Questions about a minibinder for a carrier domain

The most distinctive residue of this site is a serine at the start of a helix, the kind of serine on which carrier proteins typically bear their phosphopantetheine arm. The target is a carrier domain-containing protein from Nocardia terpenica, possibly one domain of a longer chain.

Target sequence: MSDSVEPGADVVAWHITESWRRALGVPEIADDDDFFELGGNSLLVTRIVSYLRRELQVEVEMLQVFDTSCFGEFRSVVEESVARSKESAHER

The binder is a minibinder of 66 residues, and it is the first template.

Starting binder sequence: SMSIKELKEELAELLKEFIRKVIEKGEATEKNRRIIQSIFEAINNAEDIDREELEMAISFLARLLD

Folding the sequences together gives this model.
């Protein structure tokens, strides 16, 4: 089962990008794109959060998209959250 | 268990409380305006929003109200 394998950094970044691509229906997302300027709304926020929780097993909240609506900043915060989750599991 | 309609009604009630809180505390920030508009749009325009999505939005507003 792939659930026991921790994803590498490039897989994590890919999923974060994919969460926005799928939600917004666009082929590419640039670091300076704003979620709400691209037509995002709270329904799409829930879909991003659900996708990332499922694929990355990370505690992402809806507020995160509102706090960091710029993609590059959002990706960096989520990458940090994934790294902290892995660190906490090791320190048990 | 609550129906989709009942969940939308609960979310609408929580949204009204959030709007009241924002006005009373003078917290009409751009972030709070985006939250309000985004949930309002979900309640009124999303025909295929599912139970999990509604429950997530309800939990989100409930926490902001705490």
């Amino acid at each position: 089962m792939s659930d026991s394998v921790e994803p590498g950094a490039d897989v994590v970044a890919w999923h974060i990008t994919e969460s926005w691509r799928r939600a917004l229906g666009v082929p590419e997302i640039a670091d300076d794109d704003d979620f709400f300027e691209l037509g995002g709304n709270s329904l799409l926020v829930t879909r991003i959060v659900s996708y990332l929780r499922r694929e990355l097993q990370v505690e992402v909240e809806m507020l995160q998209v509102f706090d960091t609506s710029c993609f590059g900043e959002f990706r960096s915060v989520v990458e940090e959250s994934v790294a902290r989750s892995k660190e906490s599991a090791h320190e048990r | 268990s609550m129906s989709i309609k009942e969940l939308k009604e609960e979310l609408a009630e929580l949204l009204k409380e959030f709007i009241r809180k924002v006005i009373e505390k003078g917290e009409a920030t751009e972030k709070n305006r985006r939250i309000i508009q985004s949930i309002f749009e979900a309640i009124n325009n999303a025909e295929d929003i599912d139970r999990e999505e509604l429950e997530m939005a309800i939990s989100f507003l409930a926490r902001l109200l705490d």

The serine is S42 of the target. Around it lie hydrophobic target residues (F36, L43, V49, M62, L63, F66) and charged ones (R47, R53, D67). The binder meets them with its second and third helices and the loop between them.

Structures and effects alike are computed: each effect rests on how a structure prediction model judges the interface, not on a measurement. Whether any of these designs really binds is unknown. When a trial ranks ahead of the template, all its mutations are carried forward; otherwise the template stands.

Problem: Evaluate R34K, I35V and F60L together: better binder, worse binder, or equivalent? In the template, binder R34 pairs with target D34, packs on F36 and F66 and hydrogen-bonds to S69. I35 packs on F66, and F60 on M62, L63 and F66.

Solution: Worse binder, by a wide margin, in the prediction. The model finds no docking it trusts, so there are no new contacts to read. Two of the mutations trim hydrophobic side chains that face F66, which may cost packing, but the three cannot be separated.

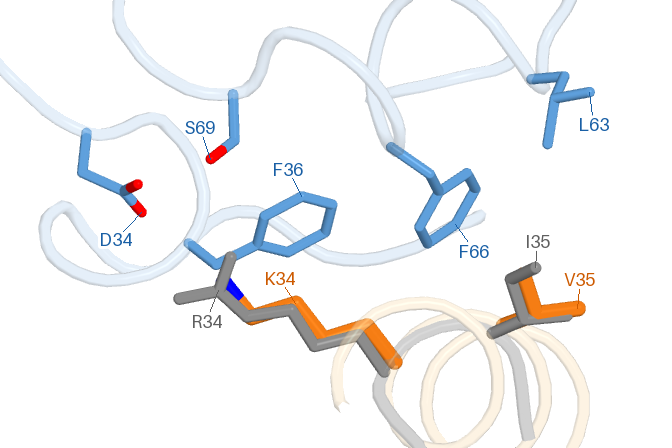
Close-up of binder R34K and I35V, the variant laid onto the earlier design's pose, with target F36, F66 and S69 among the residues drawn; old side chains are gray, new ones orange and target residues blue. Only one of the repeated predictions is pictured each time, with dashes for its possible hydrogen bonds; the text goes by what most predictions agree on, which may be fewer bonds.

Problem: I'm sorry to bother you, but could you say whether I49L, E53S and M56Y, made together, are a favourable change for binding the target? Binder I49 packs on target L43. E53 packs on L43 and T46 and forms a salt bridge with R47. M56 packs on T46, V49 and M62.

Solution: No, unfavourable, and the predicted drop is large. The binding pose becomes too uncertain to interpret. Losing the negative charge opposite R47 is one likely cause, though the other two mutations may share the blame.

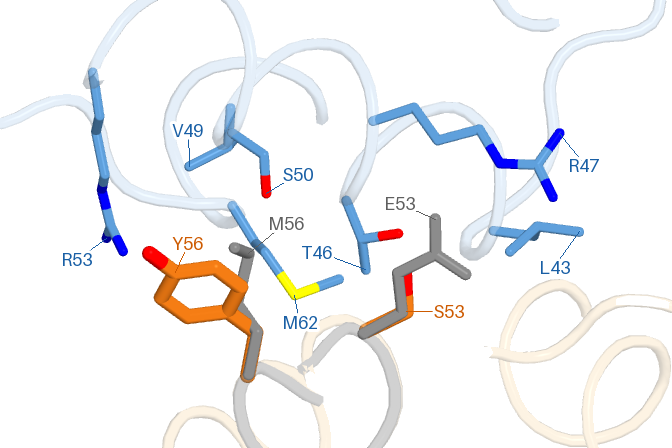
Close-up of binder E53S and M56Y, the variant laid onto the earlier design's pose, with target T46, R47, V49 and M62 among the residues drawn.

Problem: Does I39F do anything to binding at all? Binder I39, on the second helix, only grazes target S42.

Solution: Yes, it is predicted to strengthen it, and by a lot. F39 now packs on S42, the side chain of S38 hydrogen-bonds to the backbone of S42, and E53 packs on R47. The larger aromatic side chain probably covers more of the target here. The template now carries F39.

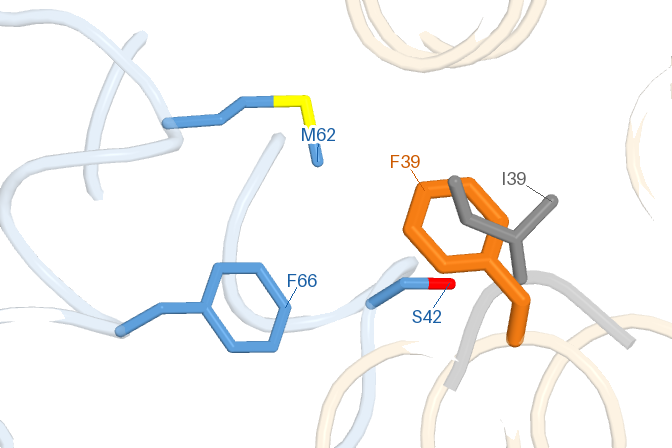
Close-up of binder I39F, with target S42, M62 and F66 drawn.

Problem: Would the variant with E27Q, K31L and S38G be a stronger or a weaker candidate for binding the target? Binder E27 has no steady contact. K31 forms a salt bridge with target D67. S38 packs on F36, N41 and F66 and hydrogen-bonds to the backbone of S42.

Solution: Stronger, it seems, by a plain predicted margin. L31 gives up the salt bridge and packs on F66, while G38 touches the target only lightly. The side chain of R34 now hydrogen-bonds to the backbone of F36 and G40. Trading charge for hydrophobic surface beside F66 plausibly helps, but the mutations came together. Q27, L31 and G38 all join the template.

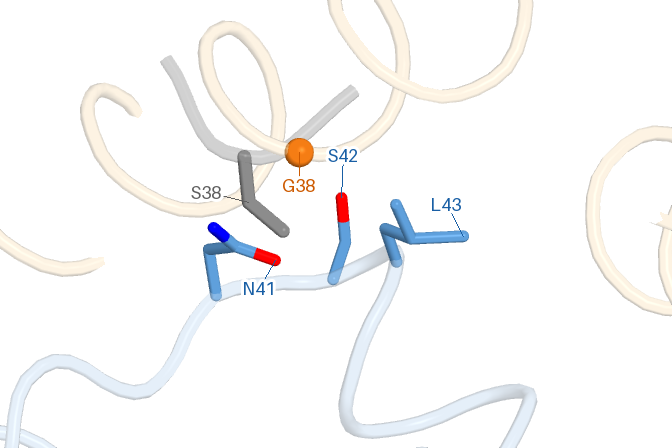
Close-up of binder S38G, the old binder laid onto the new pose, with target N41, S42 and L43 drawn.

Problem: If it isn't too much trouble, could you let me know whether I35V is likely to hurt the interaction with the target? Binder I35 packs on target F66, and its backbone hydrogen-bonds to S42.

Solution: Yes, it likely hurts it, by a plain amount in the prediction. V35 keeps both contacts, so the listed contacts do not show the loss. The smaller side chain may simply fill the space against F66 less well.

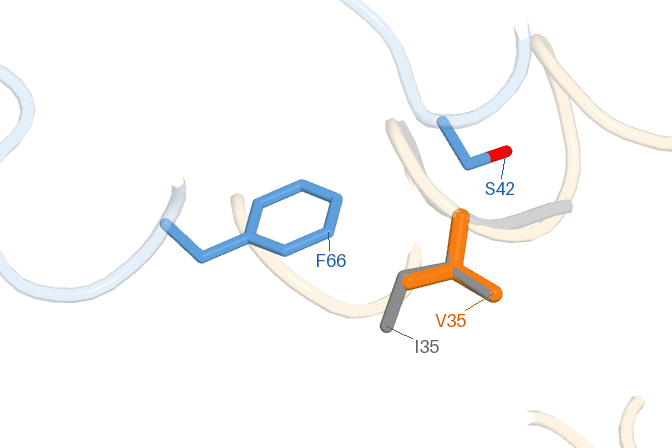
Close-up of binder I35V, with target S42 and F66 drawn.

Problem: Evaluate A57I: better binder, worse binder, or equivalent? Binder A57, on the third helix, has only a slight contact with target T46.

Solution: Worse binder, predicted to be far behind the template. I57 does pack on T46, but R34 no longer packs on N41, nor A46 on L43. The added bulk may push neighbouring contacts out of place in this template.

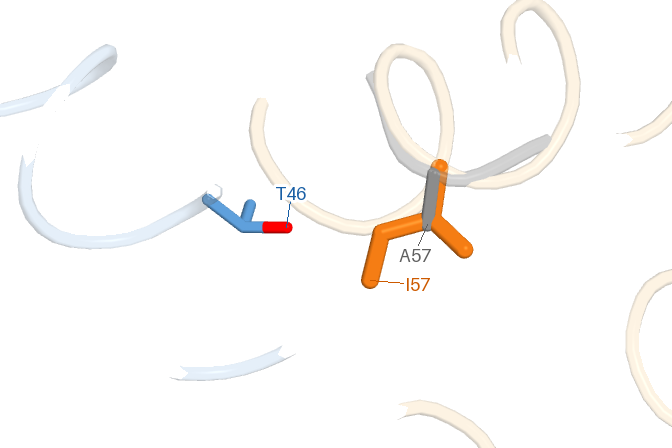
Close-up of binder A57I, with target T46 drawn.

Problem: I'm sorry to bother you again, but could you say whether R34N, Q37A and G38D together are a favourable change for binding the target? The side chain of binder R34 hydrogen-bonds to the backbone of target F36 and G40 and packs on F36 and N41. Q37 brushes N41, and G38 lies lightly against N41, S42 and L43.

Solution: No, unfavourable, with a large predicted loss. No reliable complex emerges from the model. N34 is shorter and uncharged, so it probably cannot replace what R34 does, but D38 or A37 could be equally at fault.

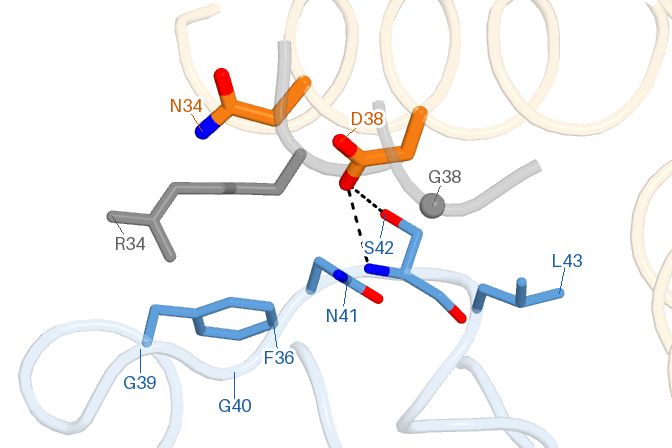
Close-up of binder R34N and G38D, with target F36, G40, N41 and S42 among the residues drawn.

Problem: Does L31R do anything to binding at all? Binder L31 packs on target F66, and D67 is close by.

Solution: Yes, it is predicted to weaken it, and severely. Yet R31 packs on L63 and F66 and gains a salt bridge with D67. Elsewhere, R34 loses its hydrogen bonds to the backbone of F36 and G40. The contacts do not settle why the total falls so far; a new salt bridge is evidently no guarantee.

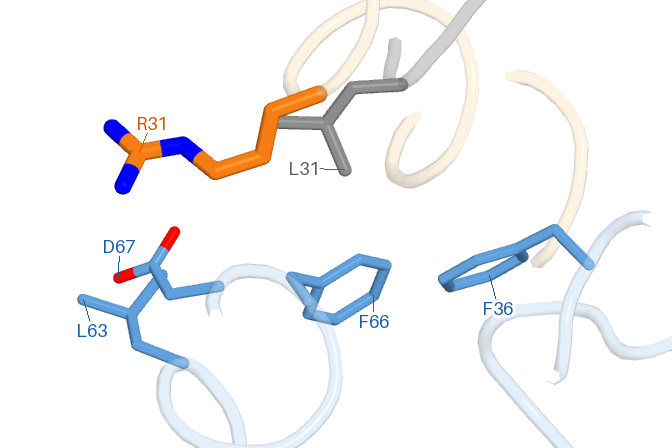
Close-up of binder L31R, with target F36, L63, F66 and D67 drawn.

Problem: Would the variant with R34Y, D48F and M56F be a stronger or a weaker candidate for binding the target? Binder R34 holds the backbone of target F36 and G40, D48 forms a salt bridge with R47, and M56 packs on T46, V49, S50 and M62.

Solution: Weaker, it seems, and by a wide predicted margin. The model cannot place the variant with confidence. Two charged residues give way to aromatic ones, which probably costs the pairing with R47, though no single mutation can be singled out.

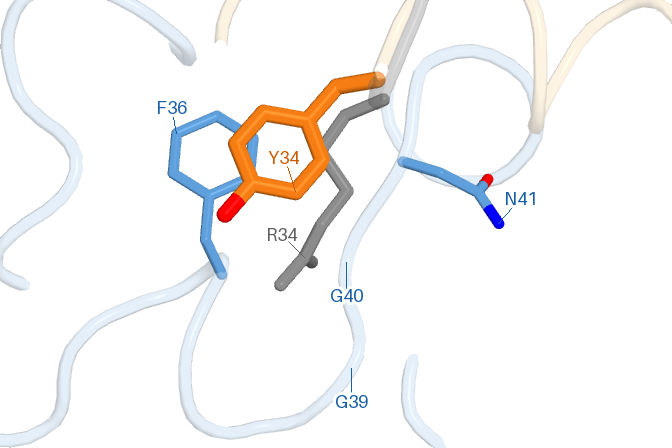
Close-up of binder R34Y, with target F36, G39, G40 and N41 drawn.

Problem: If it isn't too much trouble, could you let me know whether G38L, D48F and F60L together are likely to hurt the interaction with the target? Binder G38 lies lightly against target N41, S42 and L43. D48 pairs with R47, and F60 packs on M62, L63 and F66.

Solution: Yes, they likely hurt it, with a large predicted drop. Any new contacts are lost in an unsure pose. L38 may be too bulky where glycine sat, but the loss of charge at 48 or of the aromatic ring at 60 could also matter.

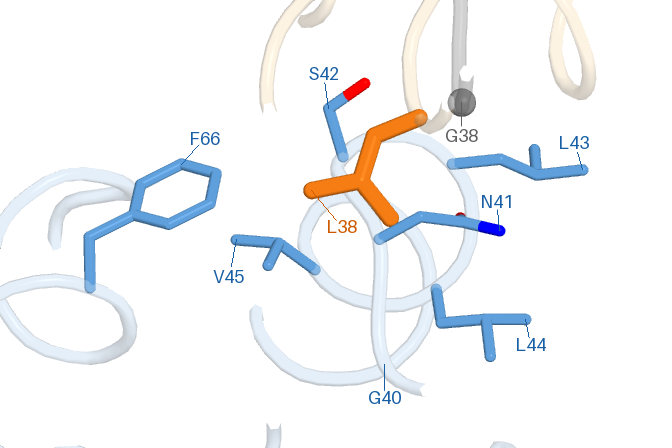
Close-up of binder G38L, the variant laid onto the earlier design's pose, with target N41, S42, L43 and F66 among the residues drawn.

Problem: Evaluate E41W, I49T and F60M: better binder, worse binder, or equivalent? Binder E41 skims target N41 and L43, I49 makes light contact with L43 and R47, and F60 packs on M62, L63 and F66.

Solution: Worse binder, far worse in the prediction. The docking is again unresolved. M60 is still hydrophobic but lacks the aromatic ring, which may matter against F66; the other two mutations leave that unproven.

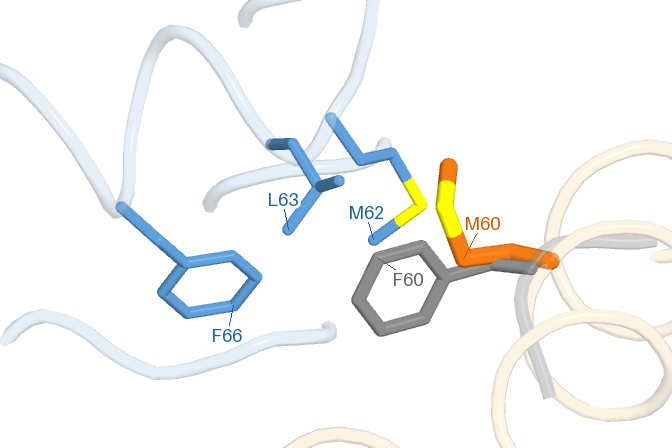
Close-up of binder F60M, the variant laid onto the earlier design's pose, with target M62, L63 and F66 drawn.

Problem: Could you say, if I may trouble you, whether L31Y, R34I and E53S together are a favourable change for binding the target? Binder L31 packs on target F66, R34 packs on F36 and N41 and hydrogen-bonds to the backbone of F36 and G40, and E53 forms a salt bridge with R47.

Solution: No, unfavourable, and strongly so by prediction. Y31 still packs on F66 and I34 on F36 and N41, while S53 hydrogen-bonds to T46. What disappears is the polar reach of R34 and the salt bridge of E53, a likely but shared cause.

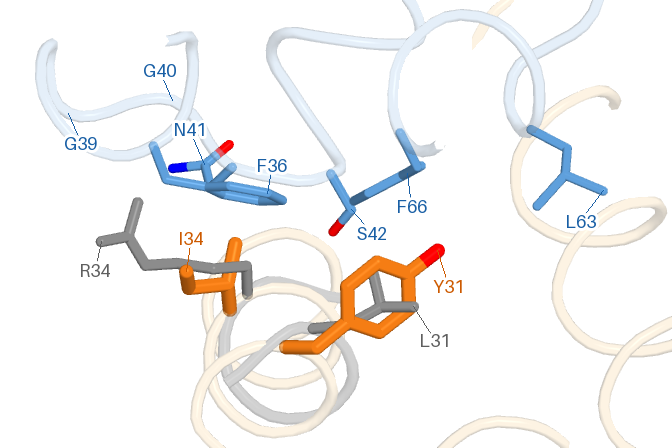
Close-up of binder L31Y and R34I, with target F36, G40, N41 and F66 among the residues drawn.

Problem: Do G38N, D48E and E52K, made together, do anything to binding at all? Binder G38 sits lightly by target N41, S42 and L43, D48 pairs with R47, and E52 comes near S50, R53 and R54.

Solution: Yes, they are predicted to weaken it greatly. The model offers no dependable arrangement. K52 brings positive charge towards R53 and R54, where repulsion is likely, but N38 and E48 remain possible culprits.

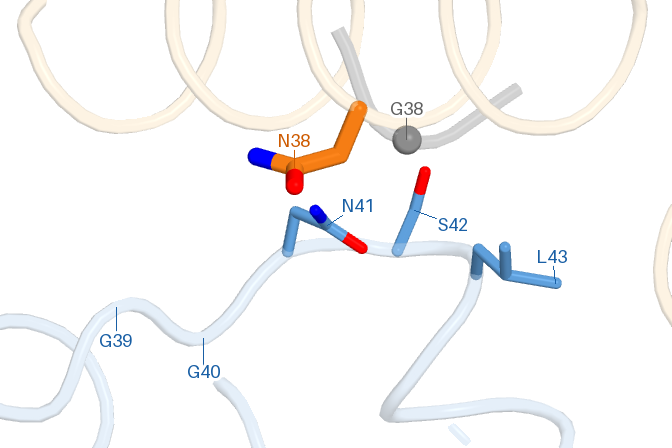
Close-up of binder G38N, the variant laid onto the earlier design's pose, with target G40, N41, S42 and L43 among the residues drawn.

Problem: Would the E41N variant be a stronger or a weaker candidate for binding the target? Binder E41 lies at the margin of the interface, lightly touching target N41 and L43.

Solution: Weaker, it seems, by a large predicted margin. The new residue touches the same two target residues just as lightly. The contacts offer no explanation for the size of the drop.

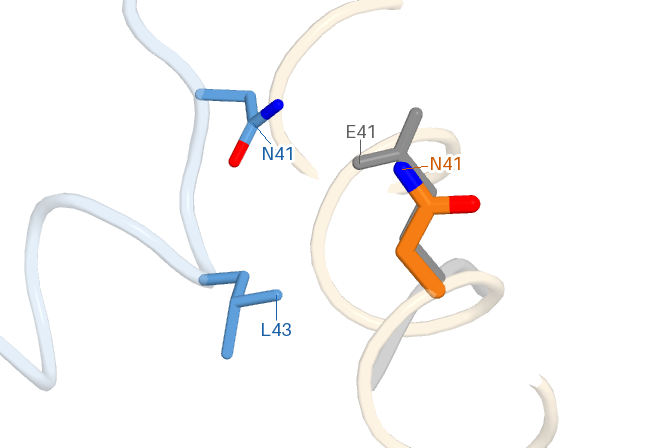
Close-up of binder E41N, with target N41 and L43 drawn.

Problem: Are Q37Y, F39S and D48W together likely to hurt the interaction with the target, if you don't mind my asking? Binder Q37 brushes target N41. F39 packs on S42 and M62, and its backbone hydrogen-bonds to S42. D48 pairs with R47.

Solution: Yes, they likely hurt it, and badly, in the prediction. Y37 packs on N41 and W48 on R47, but S39 keeps only the backbone bond to S42. The small polar side chain loses the packing of F39, a probable contributor alongside the lost salt bridge.

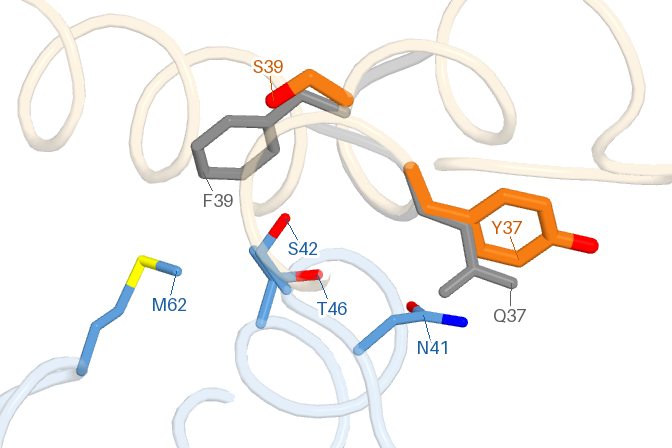
Close-up of binder Q37Y and F39S, with target N41, S42, T46 and M62 drawn.

Problem: Evaluate M56F: better binder, worse binder, or equivalent? Binder M56 packs on target T46, V49, S50 and M62.

Solution: Worse binder, by a plain predicted margin. F56 packs on V49, S50 and R53 but leaves T46 and M62, and F60 no longer packs on F66. The aromatic ring probably fits this patch less well than the flexible M.

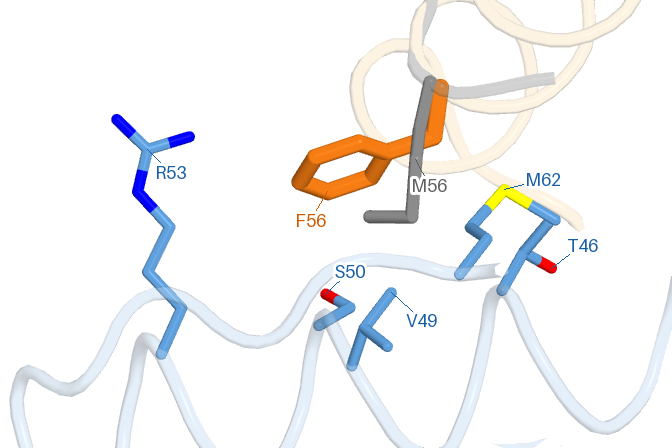
Close-up of binder M56F, with target T46, V49, R53 and M62 among the residues drawn.

Problem: Would you kindly say whether L31F, F39V and E53S together are a favourable change for binding the target? Binder L31 packs on target F66, F39 packs on S42 and M62, and E53 forms a salt bridge with R47.

Solution: No, unfavourable, with a large predicted loss. F31 still packs on F66, but V39 keeps only its backbone bond to S42, and S53 merely brushes T46 and S50. Lost packing at 39 and lost charge at 53 are both plausible reasons.

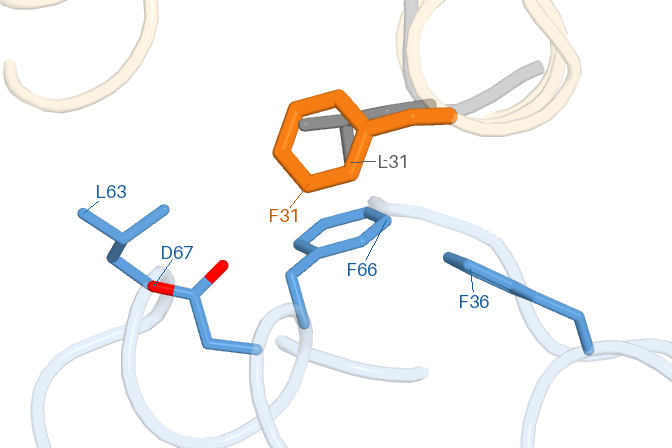
Close-up of binder L31F, with target F36, L63, F66 and D67 drawn.

Problem: Do F39T, E41N and A57I, made together, do anything to binding at all? Binder F39 packs on target S42 and M62, E41 lightly touches N41 and L43, and A57 just reaches T46.

Solution: Yes, they are predicted to strengthen it, by a plain margin. T39 hydrogen-bonds to S42 through side chain and backbone, I57 packs on S42 and T46, and L31 adds packing on L63 and D67. The smaller T39 may make room for I57, although F39T was never tried alone. T39, N41 and I57 enter the template.

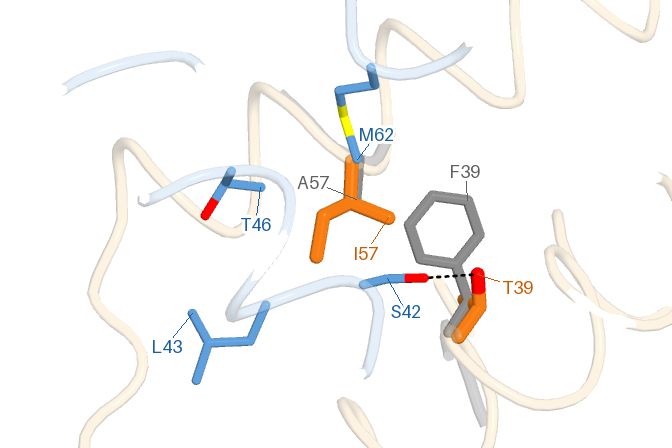
Close-up of binder F39T and A57I, the old binder laid onto the new pose, with target S42, L43, T46 and M62 drawn.

Problem: Would the variant with L31R, A42V and I49A be a stronger or a weaker candidate for binding the target? Binder L31 packs on target L63, F66 and D67, A42 on S42 and L43, and I49 on L43.

Solution: Neither; it seems equivalent in the prediction. R31 keeps its packing and adds a salt bridge with D67, and V42 also reaches N41, but A49 loses its steady contact. Gains and losses may cancel. The template keeps L31, A42 and I49.

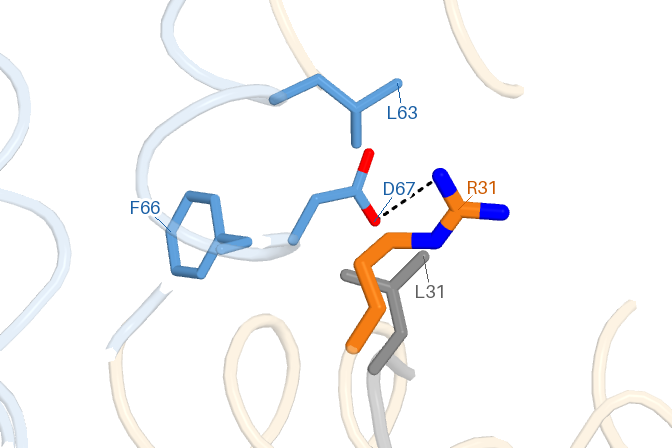
Close-up of binder L31R, with target L63, F66 and D67 drawn.

The best design overall is therefore the template with Q27, L31, G38, T39, N41 and I57, predicted to be far better than the starting binder.

Final binder sequence: SMSIKELKEELAELLKEFIRKVIEKGQATELNRRIIQGTFNAINNAEDIDREELEMIISFLARLLD

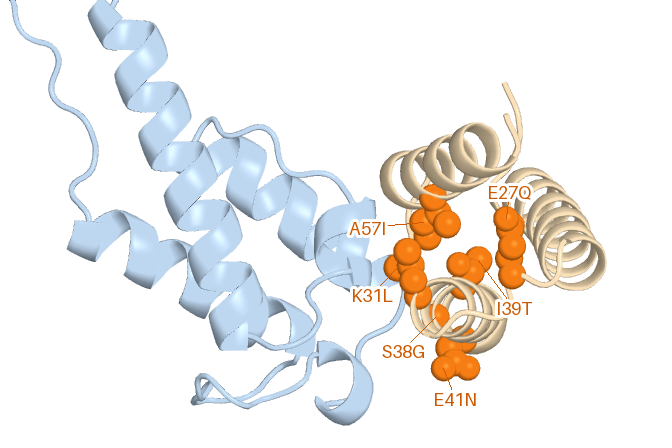
The whole final complex, with the target pale blue, the binder pale orange and the side chains that differ from the start shown as orange spheres.

What does this target want from a binder? The predictions favor hydrophobic side chains against F66 and its neighbours M62 and L63. Keep I at binder 35, since V alone is worse, and F at 60, where L and M appear only in losing combinations. L at 31 suits F66; R there is far worse alone in one template yet tolerated in a later combination. M at 56 serves T46, V49 and M62 better than F.

Near R47, the predictions favor acids at binder 48 and 53. Every trial that replaces either one fares far worse, even with E at 48, but always alongside other mutations. R at 34 likewise looks worth keeping for its polar contacts. At 49, I packs on L43; L and T appear in losing sets, A in an equivalent one.

Around S42, G at 38 is the cautious choice, as D, N and L all appear in failed combinations. At 39, F beats I on its own, and T succeeds with N41 and I57, while S and V sit in losing sets. N41 and I57 each look harmful alone in the earlier template, so they are best judged together with T39.

Avoid stripping charge opposite R47, bringing positive charge towards R53 and R54, or trusting one added contact to improve the whole interface.